The starting design is an antibody Fv bound, in its modelled pose, to a Bacillaceae thioredoxin. All structures and outcomes here are computed predictions, not laboratory measurements.

Target sequence: MSKVMVVNESNFDEVVSSNEVAVIKFGAPWCGPCKMIAPVLDSLSTSMENVSFGDVNIDENGMLAEKFNIMSVPTILIFKNGSVAKQSLGFSPEDKLKDLISKYL

Starting design: VH: EVQLEESGPELVKPGASVKISCKASGYDFTGFAINWLRQKPGQGLEWIGWVGVDGDFPNEKFKDKATLTADTSSSIVYMHLSSLTSDDNAVYFCTRDAMFAAFSYWGEGTLLTVSS VL: DILMTQTPLSLPVSLGDQASISCRSSQSLLYENGNDLLEWYLQKPGQSPTLLIYKASNRASGVPDRFSGSGSGTDFTLKISRVEAEDLGVYYCFQGLSLLYTFGAGTKLEVK

Predicted starting complex, target first:
């Protein structure tokens, strides 16, 4: 089953600190590419045991989007030890995203 | 400022193919997909699909008609339409979201006329 | 596929009248967070469409307050309290809930 967590302002810090690596998607429910990357993240969340995965809805979390200067959706932020290490913009296929995340493990 | 500049009107013969372009400027091209829409004369809007740098998602209705691609180096997306008939006569729009709605920025449209 | 049904297809008005346009979806557009993923667009004669309303009731920037969107689930309404000449054109509803984006057939707002 998918281990992608719903993330908001109240649990953001906890989620990004729960593992050495965290992967947070900023998206919106009306966004086509966001809908297509969702199953990619679902698959990765079950196959990558030591990585936390989160989903931020920017329609609900404007302050988080502003904090990280999110200017497009989907945007994926890879956190290493609680700090942003890498950004991936737009739709990304599973193999490409897995390779990117693995660089920080 | 965000701009989507579509290629000019196309007049083609039945059975031919055409490639319509949409040049994007004023934003980070890699962060946004471009949607393509069709509007036949006197009719409403149909969604053809979206295309980004690393993927696309076609409407199944158009899978054998339209192929969507992107060229990151030039910031241009393309729509290739094949096996043209008069049923393909339409204006074709490229569009981009503005992070709160699906179709916030629009090209001016490309008129395609398939001559008899 | 989510079918979007607009009524009426043609709406003749006198300037200054109130106008009301209906959009009905074949399934609920309500997302789990309570937002309806319903948008309204206006296409003025000879122009590209422009966004009027998103999430059923939010006016886009620069849209006059005489435009209001309402409804939830499967039934939505766009109202124009006092129609002006610049409001003439074709209005489309759109759903963004599905991977397959779909539009209503349009409502042409025109002068009697």
């Amino acid at each position: 089953m998918s281990k992608v967590m719903v993330v908001n302002e109240s649990n953001f810090d906890e989620v990004v600190s729960s593992n050495e690596v965290a992967v947070i998607k900023f998206g919106a429910p009306w966004c086509g590419p966001c809908k297509m990357i969702a199953p990619v993240l679902d698959s990765l969340s079950t196959s990558m045991e030591n990585v936390s995965f989160g989903d931020v809805n920017i329609d609900e979390n404007g302050m988080l989007a502003e904090k990280f200067n999110i200017m497009s959706v989907p945007t994926i932020l890879i956190f290493k030890n609680g700090s942003v290490a890498k950004q991936s913009l737009g739709f990304s296929p599973e193999d490409k995203l897995k390779d990117l995340i693995s660089k920080y493990l | 400022e965000v701009q989507l500049e579509e290629s000019g009107p196309e007049l083609v013969k039945p059975g031919a193919s055409v490639k319509i372009s949409c040049k994007a400027s004023g934003y980070d091209f890699t962060g946004f997909a471009i949607n393509w829409l069709r509007q036949k004369p006197g009719q409403g809007l149909e969604w053809i699909g979206w295309v980004g740098v690393d993927g696309d998602f076609p409407n199944e209705k158009f899978k054998d008609k339209a192929t969507l691609t992107a060229d990151t180096s030039s910031s241009i997306v393309y729509m290739h339409l094949s096996s043209l008939t008069s049923d393909d006569n339409a204006v074709y729009f490229c569009t981009r979201d503005a992070m709160f709605a699906a179709f916030s920025y629009w090209g001016e449209g490309t008129l395609l006329t398939v001559s008899s | 596929d989510i079918l979007m049904t607009q009524t009426p297809l043609s709406l003749p008005v006198s300037l200054g009248d109130q106008a009301s346009i209906s959009c009905r979806s074949s399934q609920s557009l309500l997302y789990e967070n309570g937002n309806d993923l319903l948008e309204w667009y206006l296409q003025k004669p000879g122009q590209s469409p422009t966004l009027l309303i998103y999430k059923a009731s939010n006016r886009a920037s620069g849209v006059p307050d005489r435009f209001s969107g309402s409804g939830s689930g499967t039934d939505f309404t766009l109202k124009i309290s006092r129609v002006e000449a610049e409001d003439l054109g074709v209005y489309y509803c759109f759903q963004g809930l599905s991977l397959l984006y779909t539009f209503g057939a349009g409502t042409k707002l025109e002068v009697k």

Binder residues are marked HC (heavy chain) or LC (light chain) and numbered sequentially along each chain; unmarked residues belong to the target.

HC W50 lies across target G32, P33, M36 and F91, while LC Y101 hydrogen-bonds to the backbone of W30 and G32. HC M99 nestles against I58, I70, M71 and S72. Salt bridges join HC D54 to K96 and LC K55 to D59. Each variant is made from, and compared with, the best design so far, called the parent.

## Variant 1

HC G31→A/LC L97→Y leaves predicted binding about the same. The alanine trades glycine's backbone hydrogen bond to S72 for contact with L89. The tyrosine, like the leucine before it, only grazes K35. Neither edit is kept.

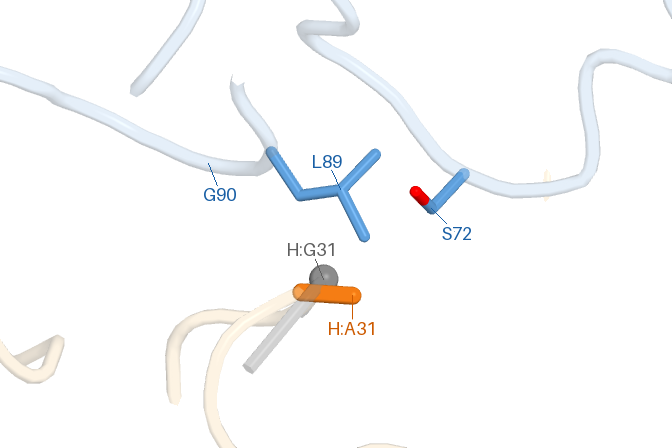
HC G31→A near target S72, L89 and G90, with the old side chain gray, the new one orange and target residues blue. Only one of the repeated predictions is pictured each time, with dashes for its possible hydrogen bonds; only those that persist from model to model count as bonds in the text.

## Variant 2

HC T30→V/LC N33→D comes out ahead in the prediction. HC position 30 only brushes L89 and G90 with either residue. LC D33 still rests against E60, but its hydrogen bond moves from E60 to N57. That bond may outweigh the repulsion expected from nearby D59, although neither edit is tested alone. This variant becomes the parent.

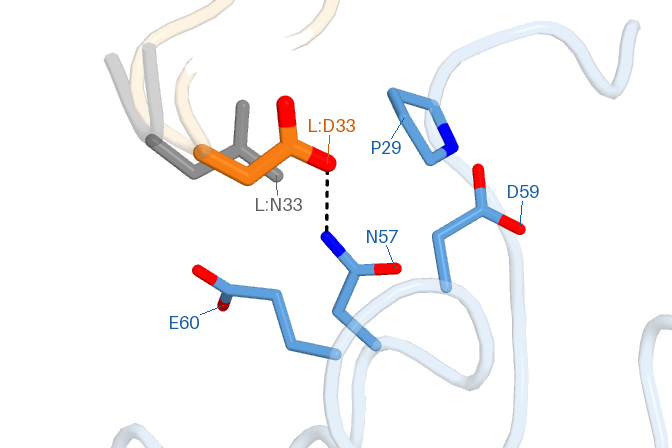
LC N33→D among target P29, N57, D59 and E60.

## Variant 3

HC D28→M/HC F32→I is predicted to bind far more weakly. The methionine settles against L89, but the isoleucine loses phenylalanine's contact with S72, and HC M99 comes away from I70, M71 and S72. The aromatic ring may help brace the loop carrying HC M99. The parent stays.

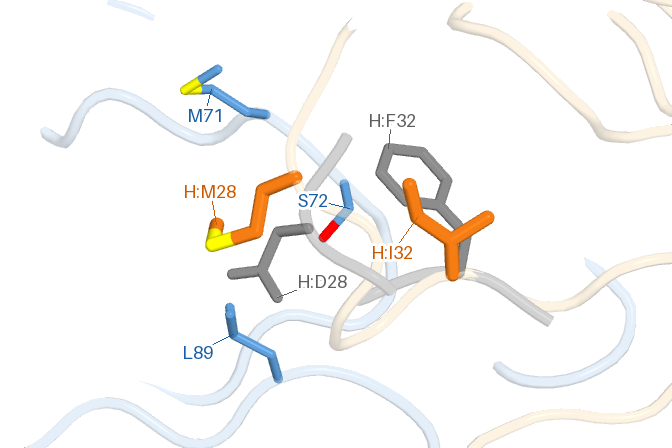
HC D28→M/HC F32→I with target M71, S72 and L89.

## Variant 4

HC G55→Y/LC L99→I is predicted to destabilize the complex greatly. The tyrosine reaches P33, M36 and F91, and LC N35 gains a hydrogen bond to E60. However, the isoleucine keeps K35 without leucine's hold on M36. HC W50 also loses packing against F91, HC D54 against K96, and LC L37 against W30. The added ring may crowd an occupied patch. Both edits are dropped.

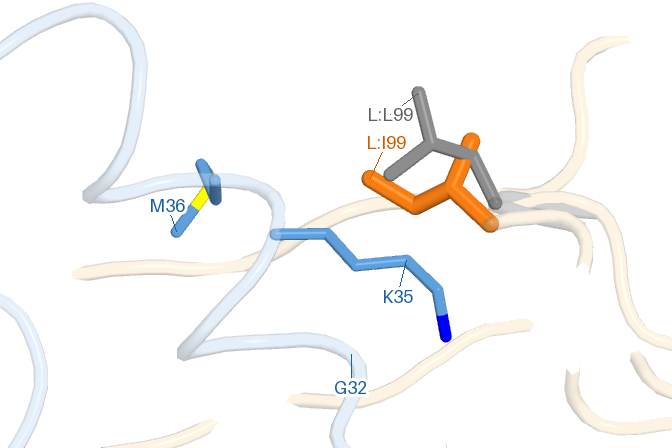
LC L99→I beside target G32, K35 and M36.

## Variant 5

With LC Y31→R/LC Y101→E, predicted binding is much weaker. The arginine preserves contact with P29. The glutamate forms a salt bridge with K35 but gives up tyrosine's hydrogen bonds to the W30 and G32 backbone. Pairing with a flexible lysine may be a poor substitute for gripping the main chain. The parent is retained.

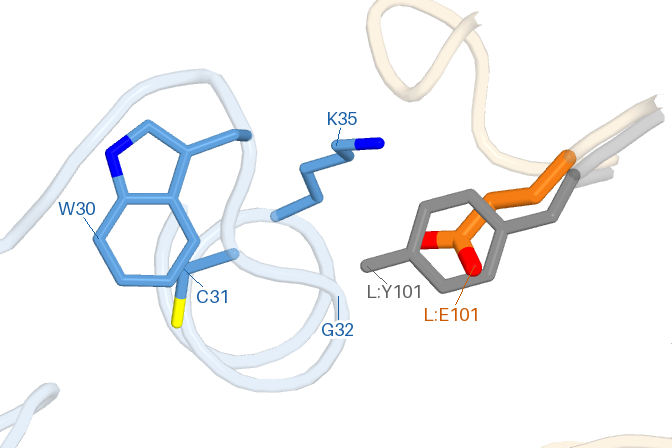
LC Y101→E with target W30, C31, G32 and K35.

## Variant 6

HC D28→E/HC W50→F comes out far behind in the prediction. The phenylalanine still covers G32, P33 and M36 but no longer reaches F91. New contacts from HC E28 to L89 and HC M99 to V73 do not compensate. Tryptophan's broader ring may be needed to span this patch, though the glutamate could also contribute to the loss. Neither edit carries forward.

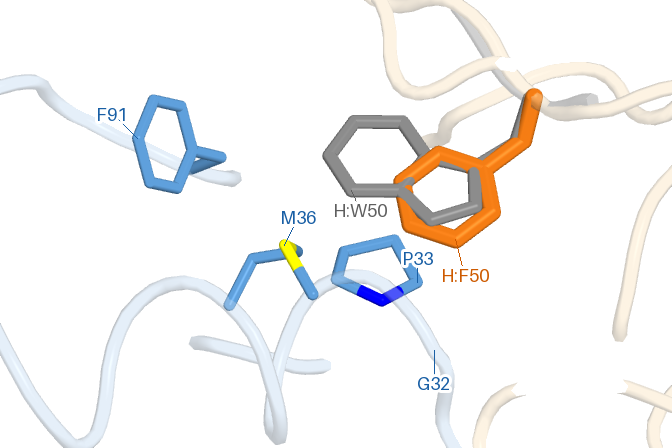
HC W50→F against target G32, P33, M36 and F91.

## Variant 7

Predicted binding is far weaker for HC D54→G/HC A101→V. The glycine removes the salt bridge to K96 and the packing against P93 and K96, while the valine, like alanine, hardly meets W30. Elsewhere, HC F100 gains contact with D59 and LC L37 loses W30. The missing charge pair is a plausible cause, and the parent stands.

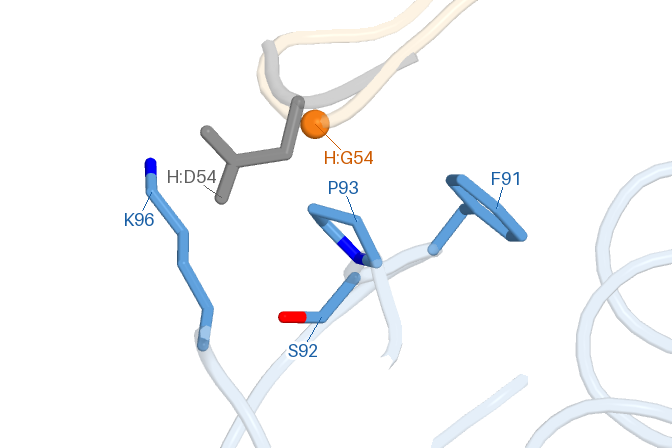
HC D54→G near target F91, S92, P93 and K96.

## Variant 8

HC F57→L/HC F100→Y comes out about level in the prediction. The leucine maintains contact with M36, suggesting that a ring is unnecessary there, although LC L99 loses its own contact with M36. Either aromatic at HC position 100 only skims W30. The parent is unchanged.

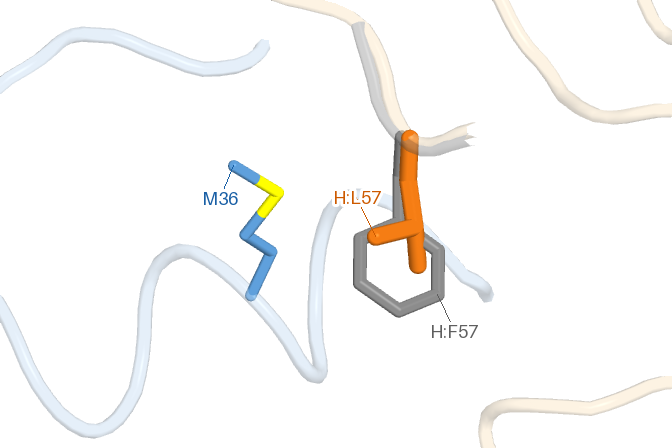
HC F57→L beside target M36.

## Variant 9

HC F32→M/HC W50→T is predicted to bind much more weakly. In the parent, HC F32 meets S72 and HC W50 spans G32, P33, M36 and F91. The variant cannot be placed reliably on the target, so its contacts are unknown. Removing both rings may leave too little surface to seat the antibody. The edits are discarded.

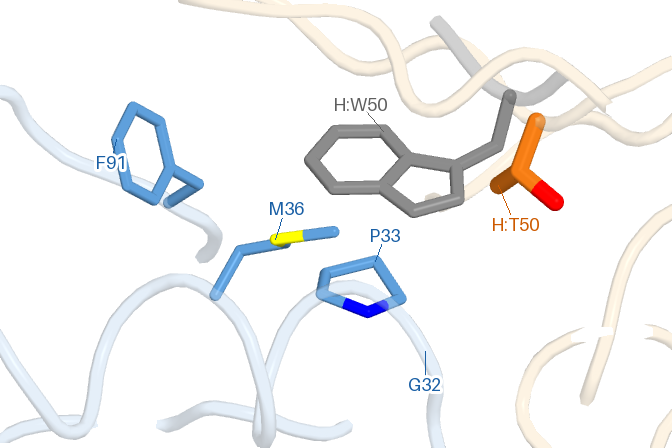
HC W50→T with target G32, P33, M36 and F91.

## Variant 10

HC G31→A/LC G96→P is predicted to stabilize the complex. The alanine again exchanges the S72 hydrogen bond for contact with L89. The proline keeps the backbone hydrogen bond to K35 and leans against W30, which LC L37 ceases to contact. Proline may also stiffen its loop. Since the alanine brings no evident gain in variant 1, proline is the likelier contributor, but it is not isolated. Both edits enter the new parent.

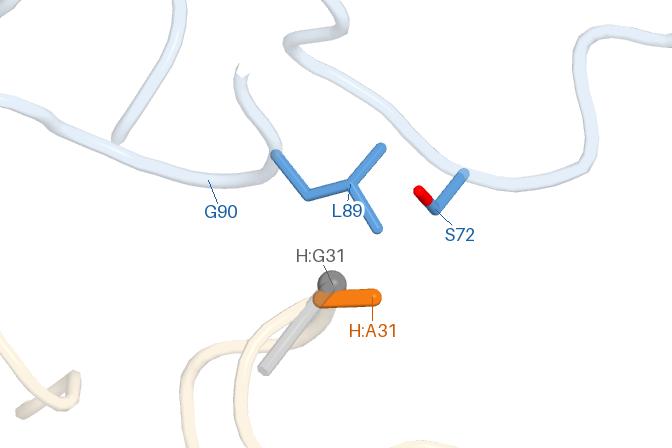
HC G31→A alongside target S72, L89 and G90.

## Variant 11

HC A31→L/LC Y101→L falls far behind in the prediction. HC L31 keeps L89 and adds contact with S72. LC L101, lacking a hydroxyl, loses the hydrogen bonds to the W30 and G32 backbone and merely grazes K35. The same bonds vanish in variant 5, which points to the tyrosine's importance, though each variant includes another edit. The parent stays.

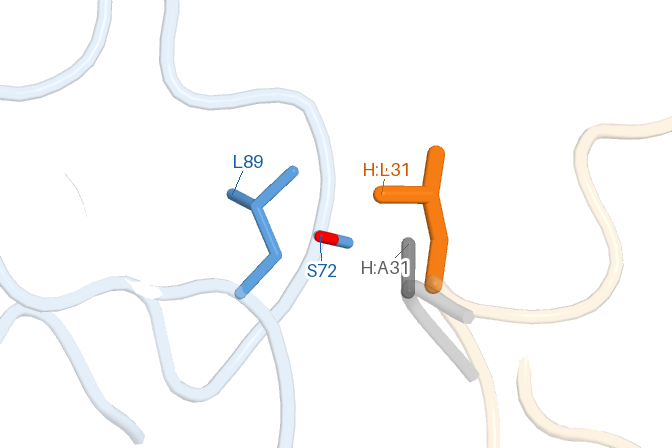
HC A31→L near target S72 and L89.

## Variant 12

Predicted binding is essentially unchanged by HC F100→Y/LC L100→T. The tyrosine remains at the fringe of W30, and LC position 100 has no persistent target contact before or after. Neither substitution appears to alter the interface much, and neither is kept.

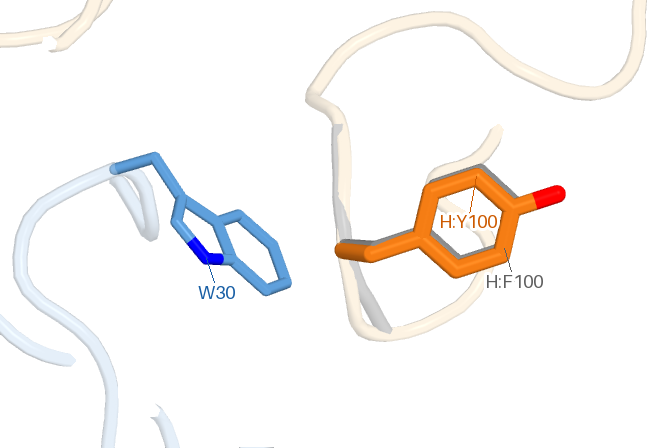
HC F100→Y beside target W30.

## Variant 13

HC M99→L/LC N35→K is predicted to bind about as tightly as the parent. The leucine retains I58, M71, S72 and V73 but loses I70. The lysine hydrogen-bonds to the backbone of D59, a residue that asparagine only brushes. These changes may be minor or may cancel, and the parent is retained.

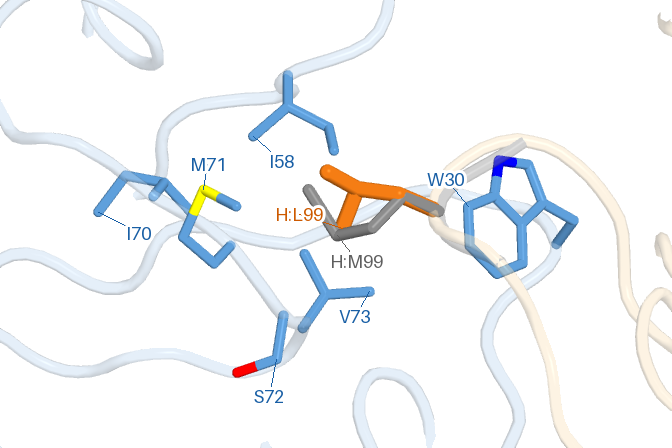
HC M99→L among target W30, I58, I70, M71, S72 and V73.

## Variant 14

With HC F100→L/LC S98→Q, predicted binding is weaker. Before and after, the HC position has only a glancing contact with W30, as does the LC position with K35. Elsewhere, LC L99 gains contact with G32, and the negative charge of LC D33 draws close to that of E60. Repulsion could contribute, but the edited residues' own contacts do not explain the result. Both edits are dropped.

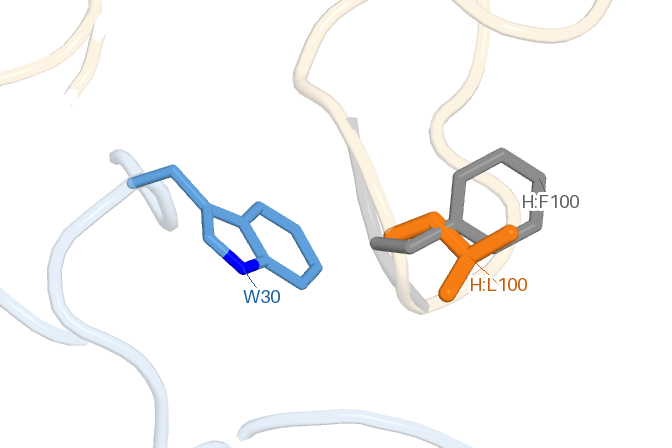
HC F100→L next to target W30.

## Variant 15

HC F100→Y/LC N35→K roughly ties with the parent in the prediction. The tyrosine again scarcely reaches W30, and the lysine again bonds to the D59 backbone. Together with variant 13, this suggests that the extra bond adds little, perhaps because it replaces bonds to water. Neither edit is adopted.

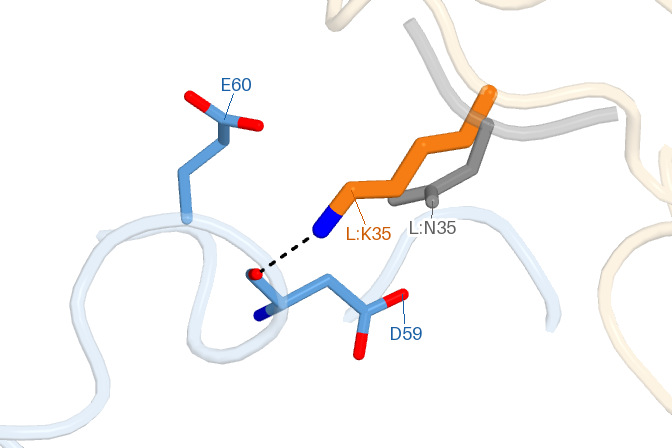
LC N35→K near target D59 and E60.

## The final design and what the target favors

The best design is variant 10, which carries HC T30→V/HC G31→A/LC N33→D/LC G96→P relative to the start. It is predicted to bind far more tightly than the starting design, and its interface is modelled with confidence.

Final design: VH: EVQLEESGPELVKPGASVKISCKASGYDFVAFAINWLRQKPGQGLEWIGWVGVDGDFPNEKFKDKATLTADTSSSIVYMHLSSLTSDDNAVYFCTRDAMFAAFSYWGEGTLLTVSS VL: DILMTQTPLSLPVSLGDQASISCRSSQSLLYEDGNDLLEWYLQKPGQSPTLLIYKASNRASGVPDRFSGSGSGTDFTLKISRVEAEDLGVYYCFQPLSLLYTFGAGTKLEVK

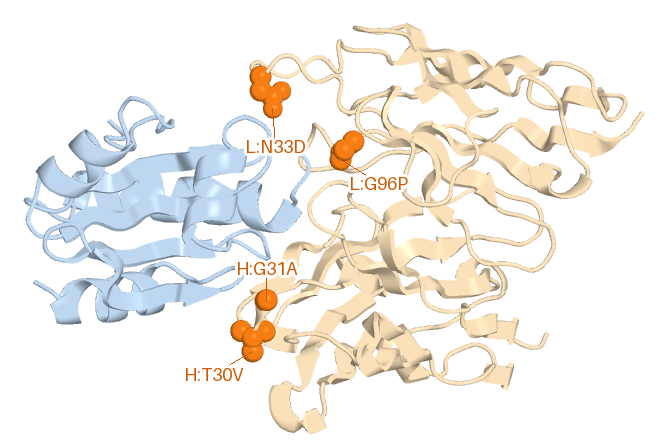
The final complex, with the target pale blue, the binder pale orange and side chains that differ from the start as orange spheres.

Because the edits come in pairs, preferences at single positions are inferences. The predictions favor a broad aromatic at HC W50 to span G32, P33, M36 and F91, and a hydroxyl-bearing ring at LC Y101 to reach the W30 and G32 backbone. They also favor an aromatic at HC F32 beside S72 and an acid at HC D54 opposite K96. HC D97 against W30 and the salt bridge from LC K55 to D59 remain in the final interface, but neither position is varied.

Around this core, the predicted gains come with modest substitutions: LC D33 bonding to N57, paired with HC V30, and LC P96 against W30, paired with HC A31 beside L89. Leucine appears acceptable for the hydrophobic contacts at HC positions 57 and 99, as does tyrosine at HC position 100.

The predictions argue against shrinking the core aromatics, removing the acid facing K96, or combining a bulky HC residue 55 with isoleucine at LC position 99. Several variants gain contacts and still come out far behind, so the favored designs add contacts while leaving the core intact.